A leucine in a loop of the target, a bacterial Trm112 family protein, meets the framework, CDR2 and CDR3 of the starting nanobody at once. Around it lie hydrophobic strand residues and several acidic side chains.

Target sequence: MISDQLLEILRCPQDRSALHHADADQIQRINERIKSQELTNVGGERVKKQLDGGLIRESGDLLYPVIEQIAVMLPDEAIDLTSTN

Starting nanobody: EVQLVESGGGLVQPGGSLTLSCAASGFTVSTSLMAWYRQAPGKKRELVAYILPGGRTGYMDSVKGRFTISRDNAKNSVYLQMNSLRAEDTAVYYCAKSDMGIILYDSEAIDYWGQGTLVTVSS

Co-folded model of the target and the binder:
């Protein structure tokens, strides 16, 4: 789990906005789409690995995956939350 | 003491291949966030590829399909297989270890670096 101290200083690498944890229900829904092979990241690759969590930027449209307690703060690997795919 | 020693750089023609190696000591590669970064002349040191403790890998877009990061836990080493090399791949390549639990395109989250190994792609 990403510490509260680290989360407080992290910023989105694109717009520098603050981040917050995705809630468990949202991660569960994302993981169901991953299991169904229905989710593609911003970089156009199918997401194959279940997420342990996610960090959402202030505007609410982009989620950065947390996997094995590591925050993957790479825009191309992020998940677009405004997408219906 | 954490040490990272890169090797395998050199001069290669476009379309060629190289394998970079990173021999690690002072810690266990298989339980660490490891990455390769590169620095072209006049540019920032930027992420090329990473490997998570669980084995998941990732790549910058410009190298996807051409580069493969891997590790050999018995030799405590990390590798970068570089195929279909292009002039734009010319850079000093660095093996990197992160303790912060964050991976970024920029090198801000990296705690330990090797000395670097030069790759020159030129006809």

All structures and binding outcomes here are computational predictions, not measurements. Numbering runs sequentially along each chain, without an antibody scheme, making that leucine L74. Each round modifies the incumbent, the best design so far.

### Round 1: G54E

In the binder's CDR2, G54 makes a backbone hydrogen bond to target E68. G54E is predicted to render the binder less sticky toward the target and is dropped. The variant has no reliable pose, but a carboxylate beside E68 may be repelled, or the backbone may need glycine.

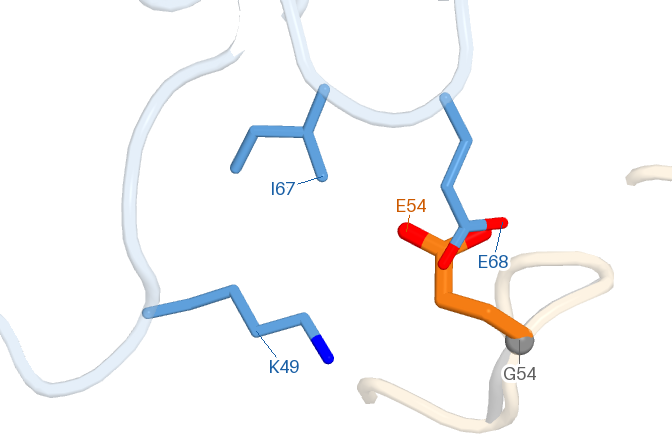
G54E overlaid on the earlier pose, with the old residue gray, the new side chain orange and target K49, I67 and E68 blue. Here and below, any dashes link polar atoms that lie close in one sampled model; the text goes by what most predictions agree on, which may be fewer bonds.

### Round 2: I103Y

CDR3 residue I103 pairs its backbone with target A71 and M73 and rests against V72 and L74. Given I103Y, the model expects diminished binding, so isoleucine stays. No dependable binding mode emerges; the ring may be too bulky to let the backbones pair.

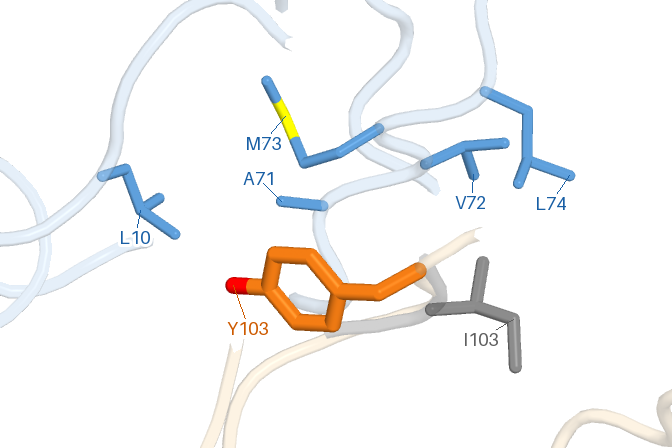
I103Y with target L10, A71, V72, M73 and L74.

### Round 3: L33Y and Y105G

L33 in CDR1 contacts target I70, while Y105 in CDR3 lies against target L74, P75 and D76 and hydrogen-bonds to D76. Per the model, L33Y with Y105G probably lowers affinity, and neither is kept. The pose is uncertain, and crowding at 33 cannot be separated from lost contact at 105.

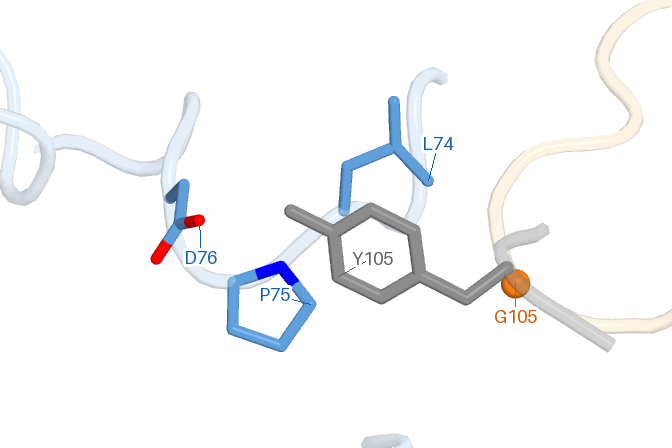
Y105G overlaid on the earlier pose, with target L74, P75 and D76.

### Round 4: M100K and S107A

In CDR3, M100 grazes target L6 and S107 has no consistent target contact. Predicted binding with M100K and S107A improves, and this variant becomes the incumbent. K100 still only grazes L6 and A107 gains no partner, so the contacts explain neither the gain nor which substitution supplies it.

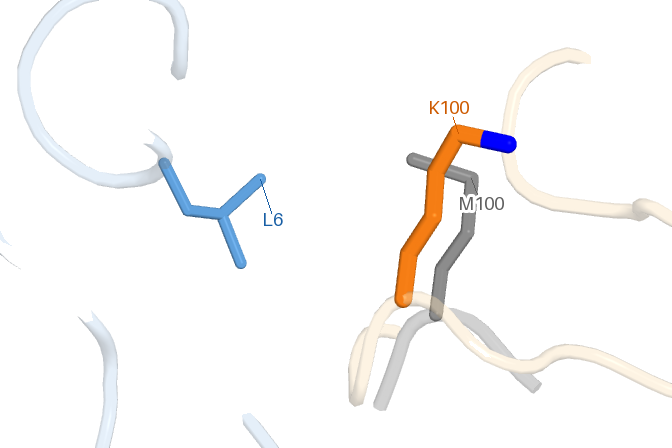
M100K with target L6.

### Round 5: I103F

Binder I103 bonds to the backbone of target A71 and M73 and contacts V72 and L74. For the I103F variant, the modelled interface binds far worse, and the incumbent stands. The binder cannot be placed reliably. Since tyrosine also loses, the ring itself, rather than its hydroxyl, is the likely obstacle.

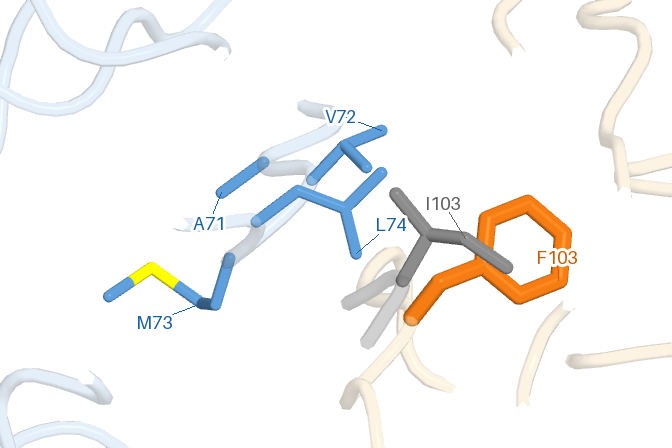
I103F with target A71, V72, M73 and L74.

### Round 6: A109G

A109 in CDR3 makes no lasting contact with the target. The A109G variant is predicted to engage the target more strongly than the incumbent and replaces it. G109 has no lasting contact either, so any benefit is presumably indirect, perhaps through loop conformation.

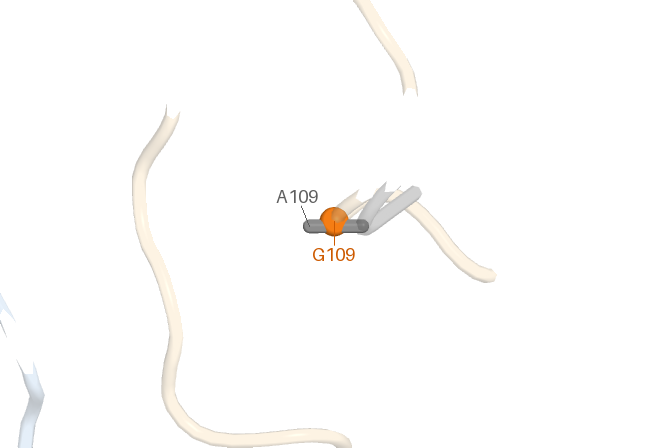
A109G, with no target residue near enough to draw.

### Round 7: I103L

The side chain of binder I103 sits on target V72 and L74, with its backbone paired to A71 and M73. In the model, I103L renders the binder stickier, and it is carried forward. Leucine preserves all these contacts. Moving the branch away from the backbone may ease the fit without adding aromatic bulk.

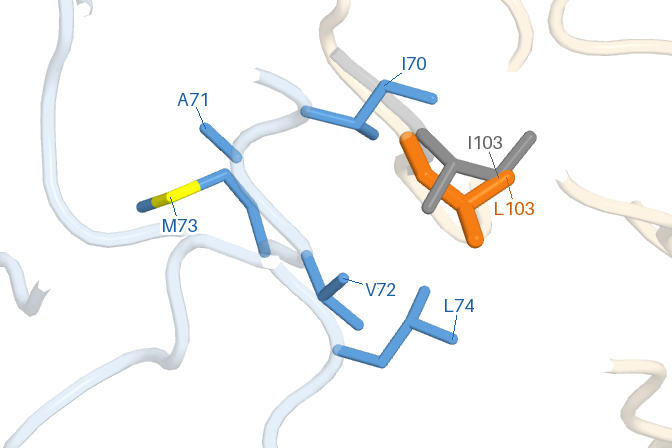
I103L with target I70, A71, V72, M73 and L74.

### Round 8: Y105D

In the incumbent, Y105 covers target L74 and P75 and hydrogen-bonds to D76. Given Y105D, the model expects greatly diminished binding, and tyrosine is retained. Aspartate only brushes L74 and P75 and loses the hydrogen bond. It is probably too short to pack here, and may hold its charge unfavorably near D76.

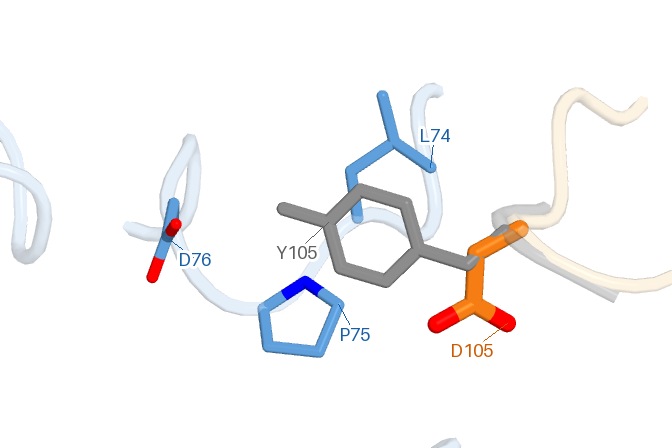
Y105D with target L74, P75 and D76.

### Round 9: G54H and I102E

Binder G54 hydrogen-bonds through its backbone to target E68, and I102 in CDR3 nestles against target L6 and L10. Per the model, G54H with I102E lowers affinity sharply, and both are discarded. No trustworthy pose results. Bulk at 54 or a charge against the leucines could be responsible.

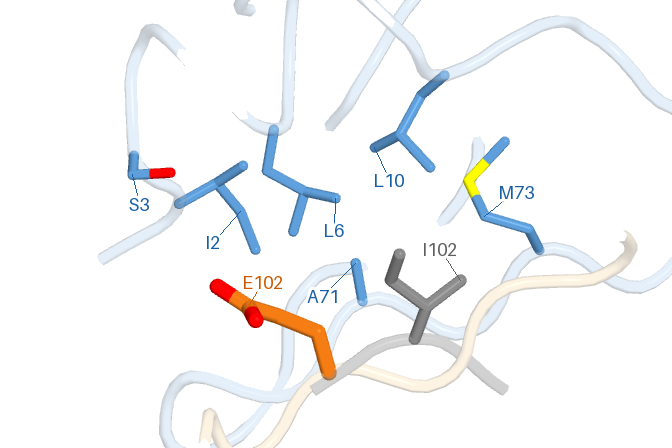
I102E with nearby target residues, including I2, L6, L10 and M73.

### Round 10: G54H

G54H alone replaces the CDR2 glycine whose backbone bonds to target E68. Computed binding worsens greatly, leaving the incumbent in place. Histidine leans on E68, but the hydrogen bond is gone, apparently a poor exchange. This substitution could account for the previous loss, so the effect of I102E remains unknown.

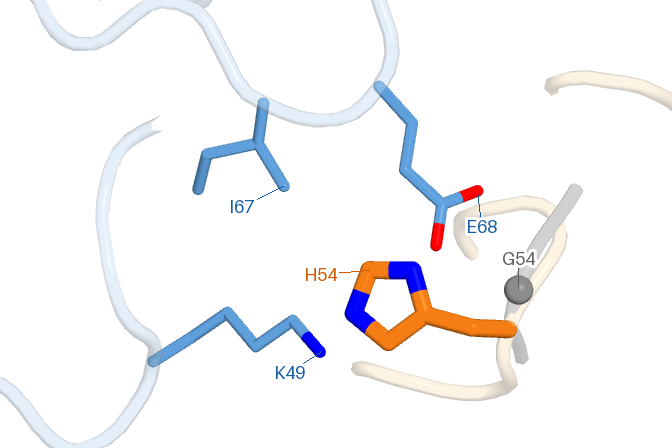
G54H with target K49, I67 and E68.

### Round 11: G54N

G54N puts a small amide at the same binder position, the backbone partner of target E68. The modelled interface binds worse, and glycine stays. Asparagine skims target K49, I67 and E68 without that hydrogen bond. Losses with acidic, aromatic and amide residues suggest that the local geometry favors having no side chain.

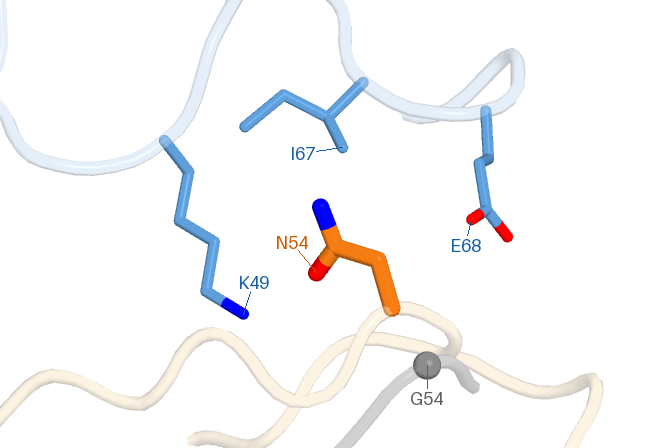
G54N with target K49, I67 and E68.

### Round 12: G101V and E108Q

In CDR3, G101 pairs backbone to backbone with target A71, whereas E108 has no regular partner. The variant with G101V and E108Q is predicted to engage the target far less strongly than the incumbent and is set aside. Its pose is unresolved. Valine may disturb the pairing, although E108Q could also contribute.

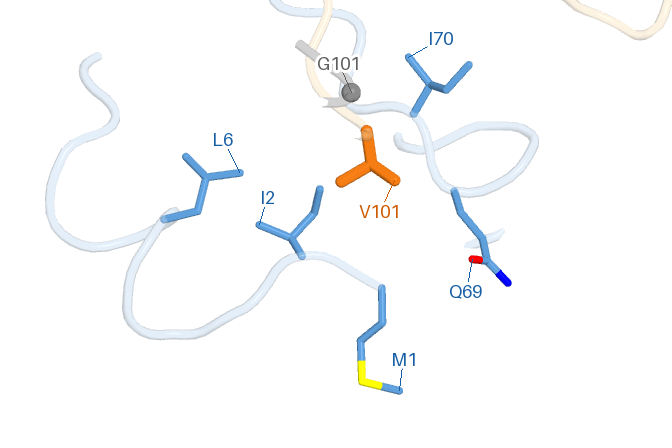
G101V with target M1, I2, L6, Q69 and I70.

### Round 13: Y105E

Binder Y105 rests on target L74 and P75 and hydrogen-bonds to D76. Y105E is predicted to make the binder stickier and joins the incumbent. Glutamate keeps only the packing against P75, so the contacts do not explain the gain. Its extra methylene relative to aspartate may permit that packing while keeping the charge clear of D76.

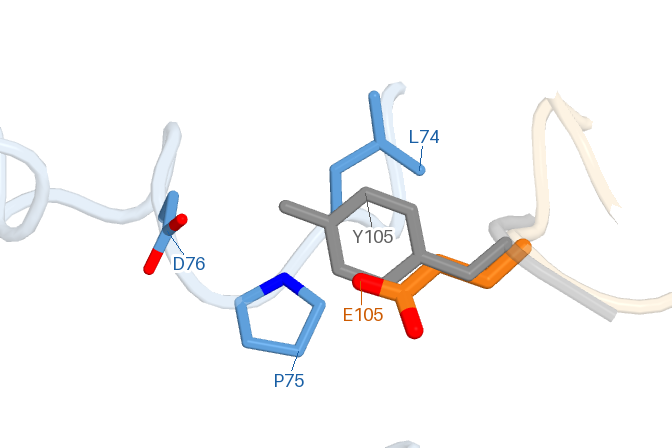
Y105E with target L74, P75 and D76.

### Round 14: L33Y and E105P

Binder L33 touches target I70, and binder E105 touches target P75. Given L33Y and E105P, the model expects much weaker binding, and neither is adopted. There is no convincing pose. Proline may distort CDR3, or tyrosine may crowd I70; L33Y has now appeared in two losing pairs, but not alone.

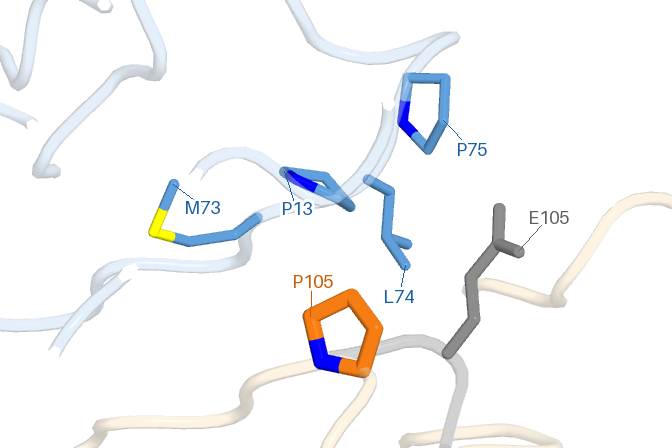
E105P with target P13, M73, L74 and P75.

### Round 15: P53A

P53 in CDR2 lies against target I70. Per the model, P53A probably lowers affinity, so proline is kept. Alanine makes a backbone hydrogen bond to target E68 but gives up I70, suggesting that the proline's packing or rigidity is worth more than the new bond.

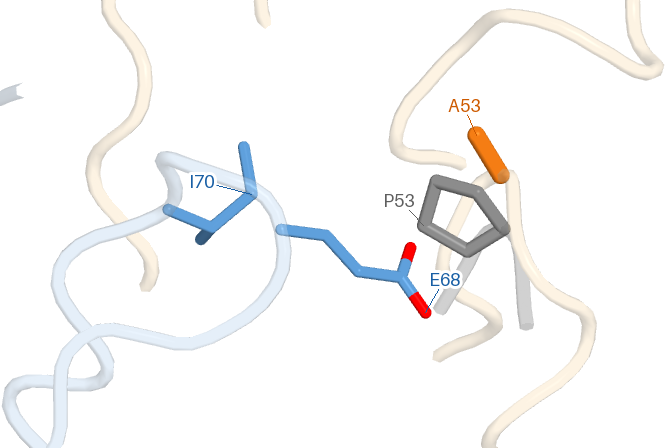
P53A with target E68 and I70.

### Round 16: L104V

L104 in CDR3 presses against target M73. Predicted binding with L104V worsens markedly, and the incumbent is unchanged. Valine still contacts M73, so no lost partner explains the drop. Its shorter, β-branched side chain may fit less well or strain the adjacent backbone pairing.

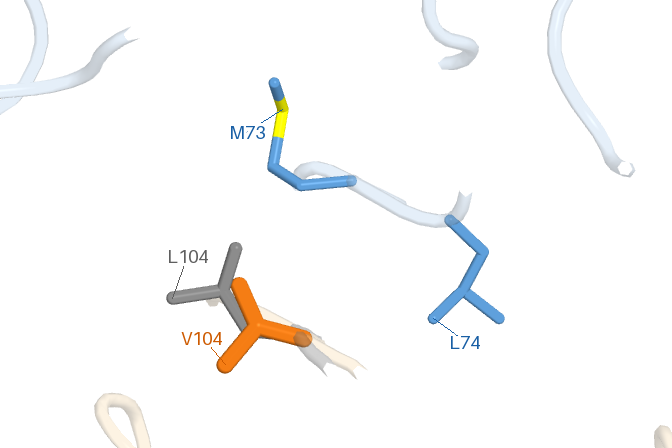
L104V with target M73 and L74.

### Round 17: G101R

Binder G101 shares a backbone hydrogen bond with target A71. For the G101R variant, the computed interface binds worse, and glycine remains. Arginine keeps that bond, adds hydrogen bonds to the backbone of target E68 and Q69, and lies along Q69 and I70. These additions leave the loss unexplained, though the loop may need glycine's conformational freedom.

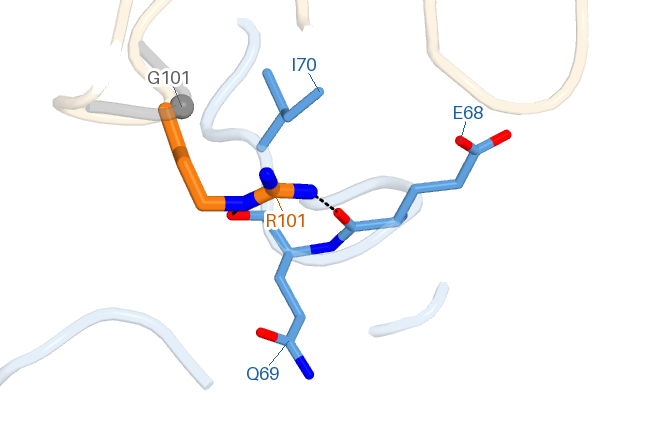
G101R with target E68, Q69 and I70.

### Round 18: P53A and L103F

Binder P53 contacts target I70, while binder L103 pairs with target A71 and M73 and sits on V72 and L74. The variant with P53A and L103F is predicted to engage the target far less strongly than the incumbent and is dropped. No pose is well supported. The loss agrees with the earlier separate results for alanine at 53 and phenylalanine at 103.

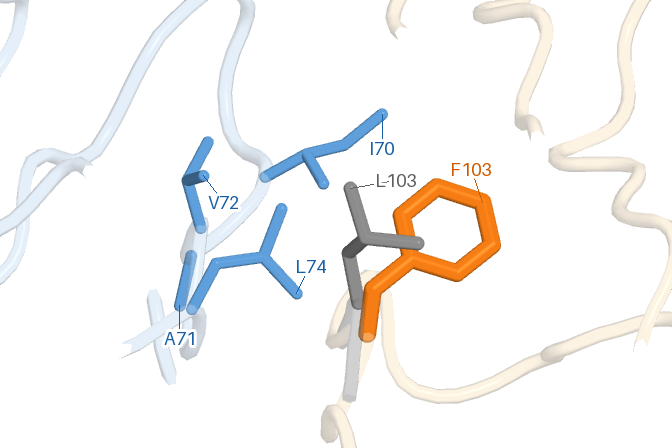
L103F with target I70, A71, V72 and L74.

### The final design

The best design is the incumbent from round 13, carrying M100K, I103L, Y105E, S107A and A109G. It is predicted to bind far better than the start, with moderate confidence in the modelled interface.

Final sequence: EVQLVESGGGLVQPGGSLTLSCAASGFTVSTSLMAWYRQAPGKKRELVAYILPGGRTGYMDSVKGRFTISRDNAKNSVYLQMNSLRAEDTAVYYCAKSDKGILLEDAEGIDYWGQGTLVTVSS

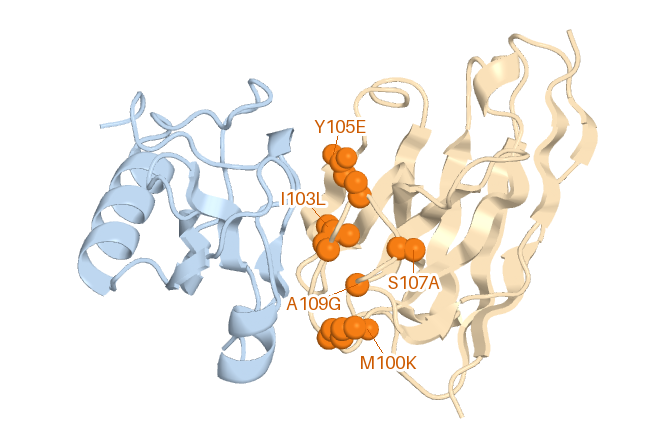
The final complex, with the target pale blue, the binder pale orange and side chains that differ from the start as orange spheres.

### What the target wants

The predictions favor a CDR3 that pairs its backbone with target A71 and M73, using glycine at 101 and an aliphatic residue at 103, preferably leucine, over target V72 and L74. Leucine at 104 suits target M73. Binder I102 covers target L6 and L10, though it is never varied alone. At 105, glutamate is preferred to tyrosine and tyrosine to aspartate, which suggests that reaching target P75 matters more than charge alone. A109G and the M100K and S107A pair help without evident new contacts.

In CDR2, the predictions favor proline at 53 against target I70 and glycine at 54 beside target E68. Binder L33, L47, Y50 and L52 complete the hydrophobic cover of target I67, I70 and L74, while binder R56 and K64 form salt bridges with target E77 and E45, respectively; none of these supporting residues is tested individually. The substitutions to avoid, on these predictions, are aromatic rings at 103, side chains at 54 or 101, alanine at 53, valine at 104 and aspartate at 105.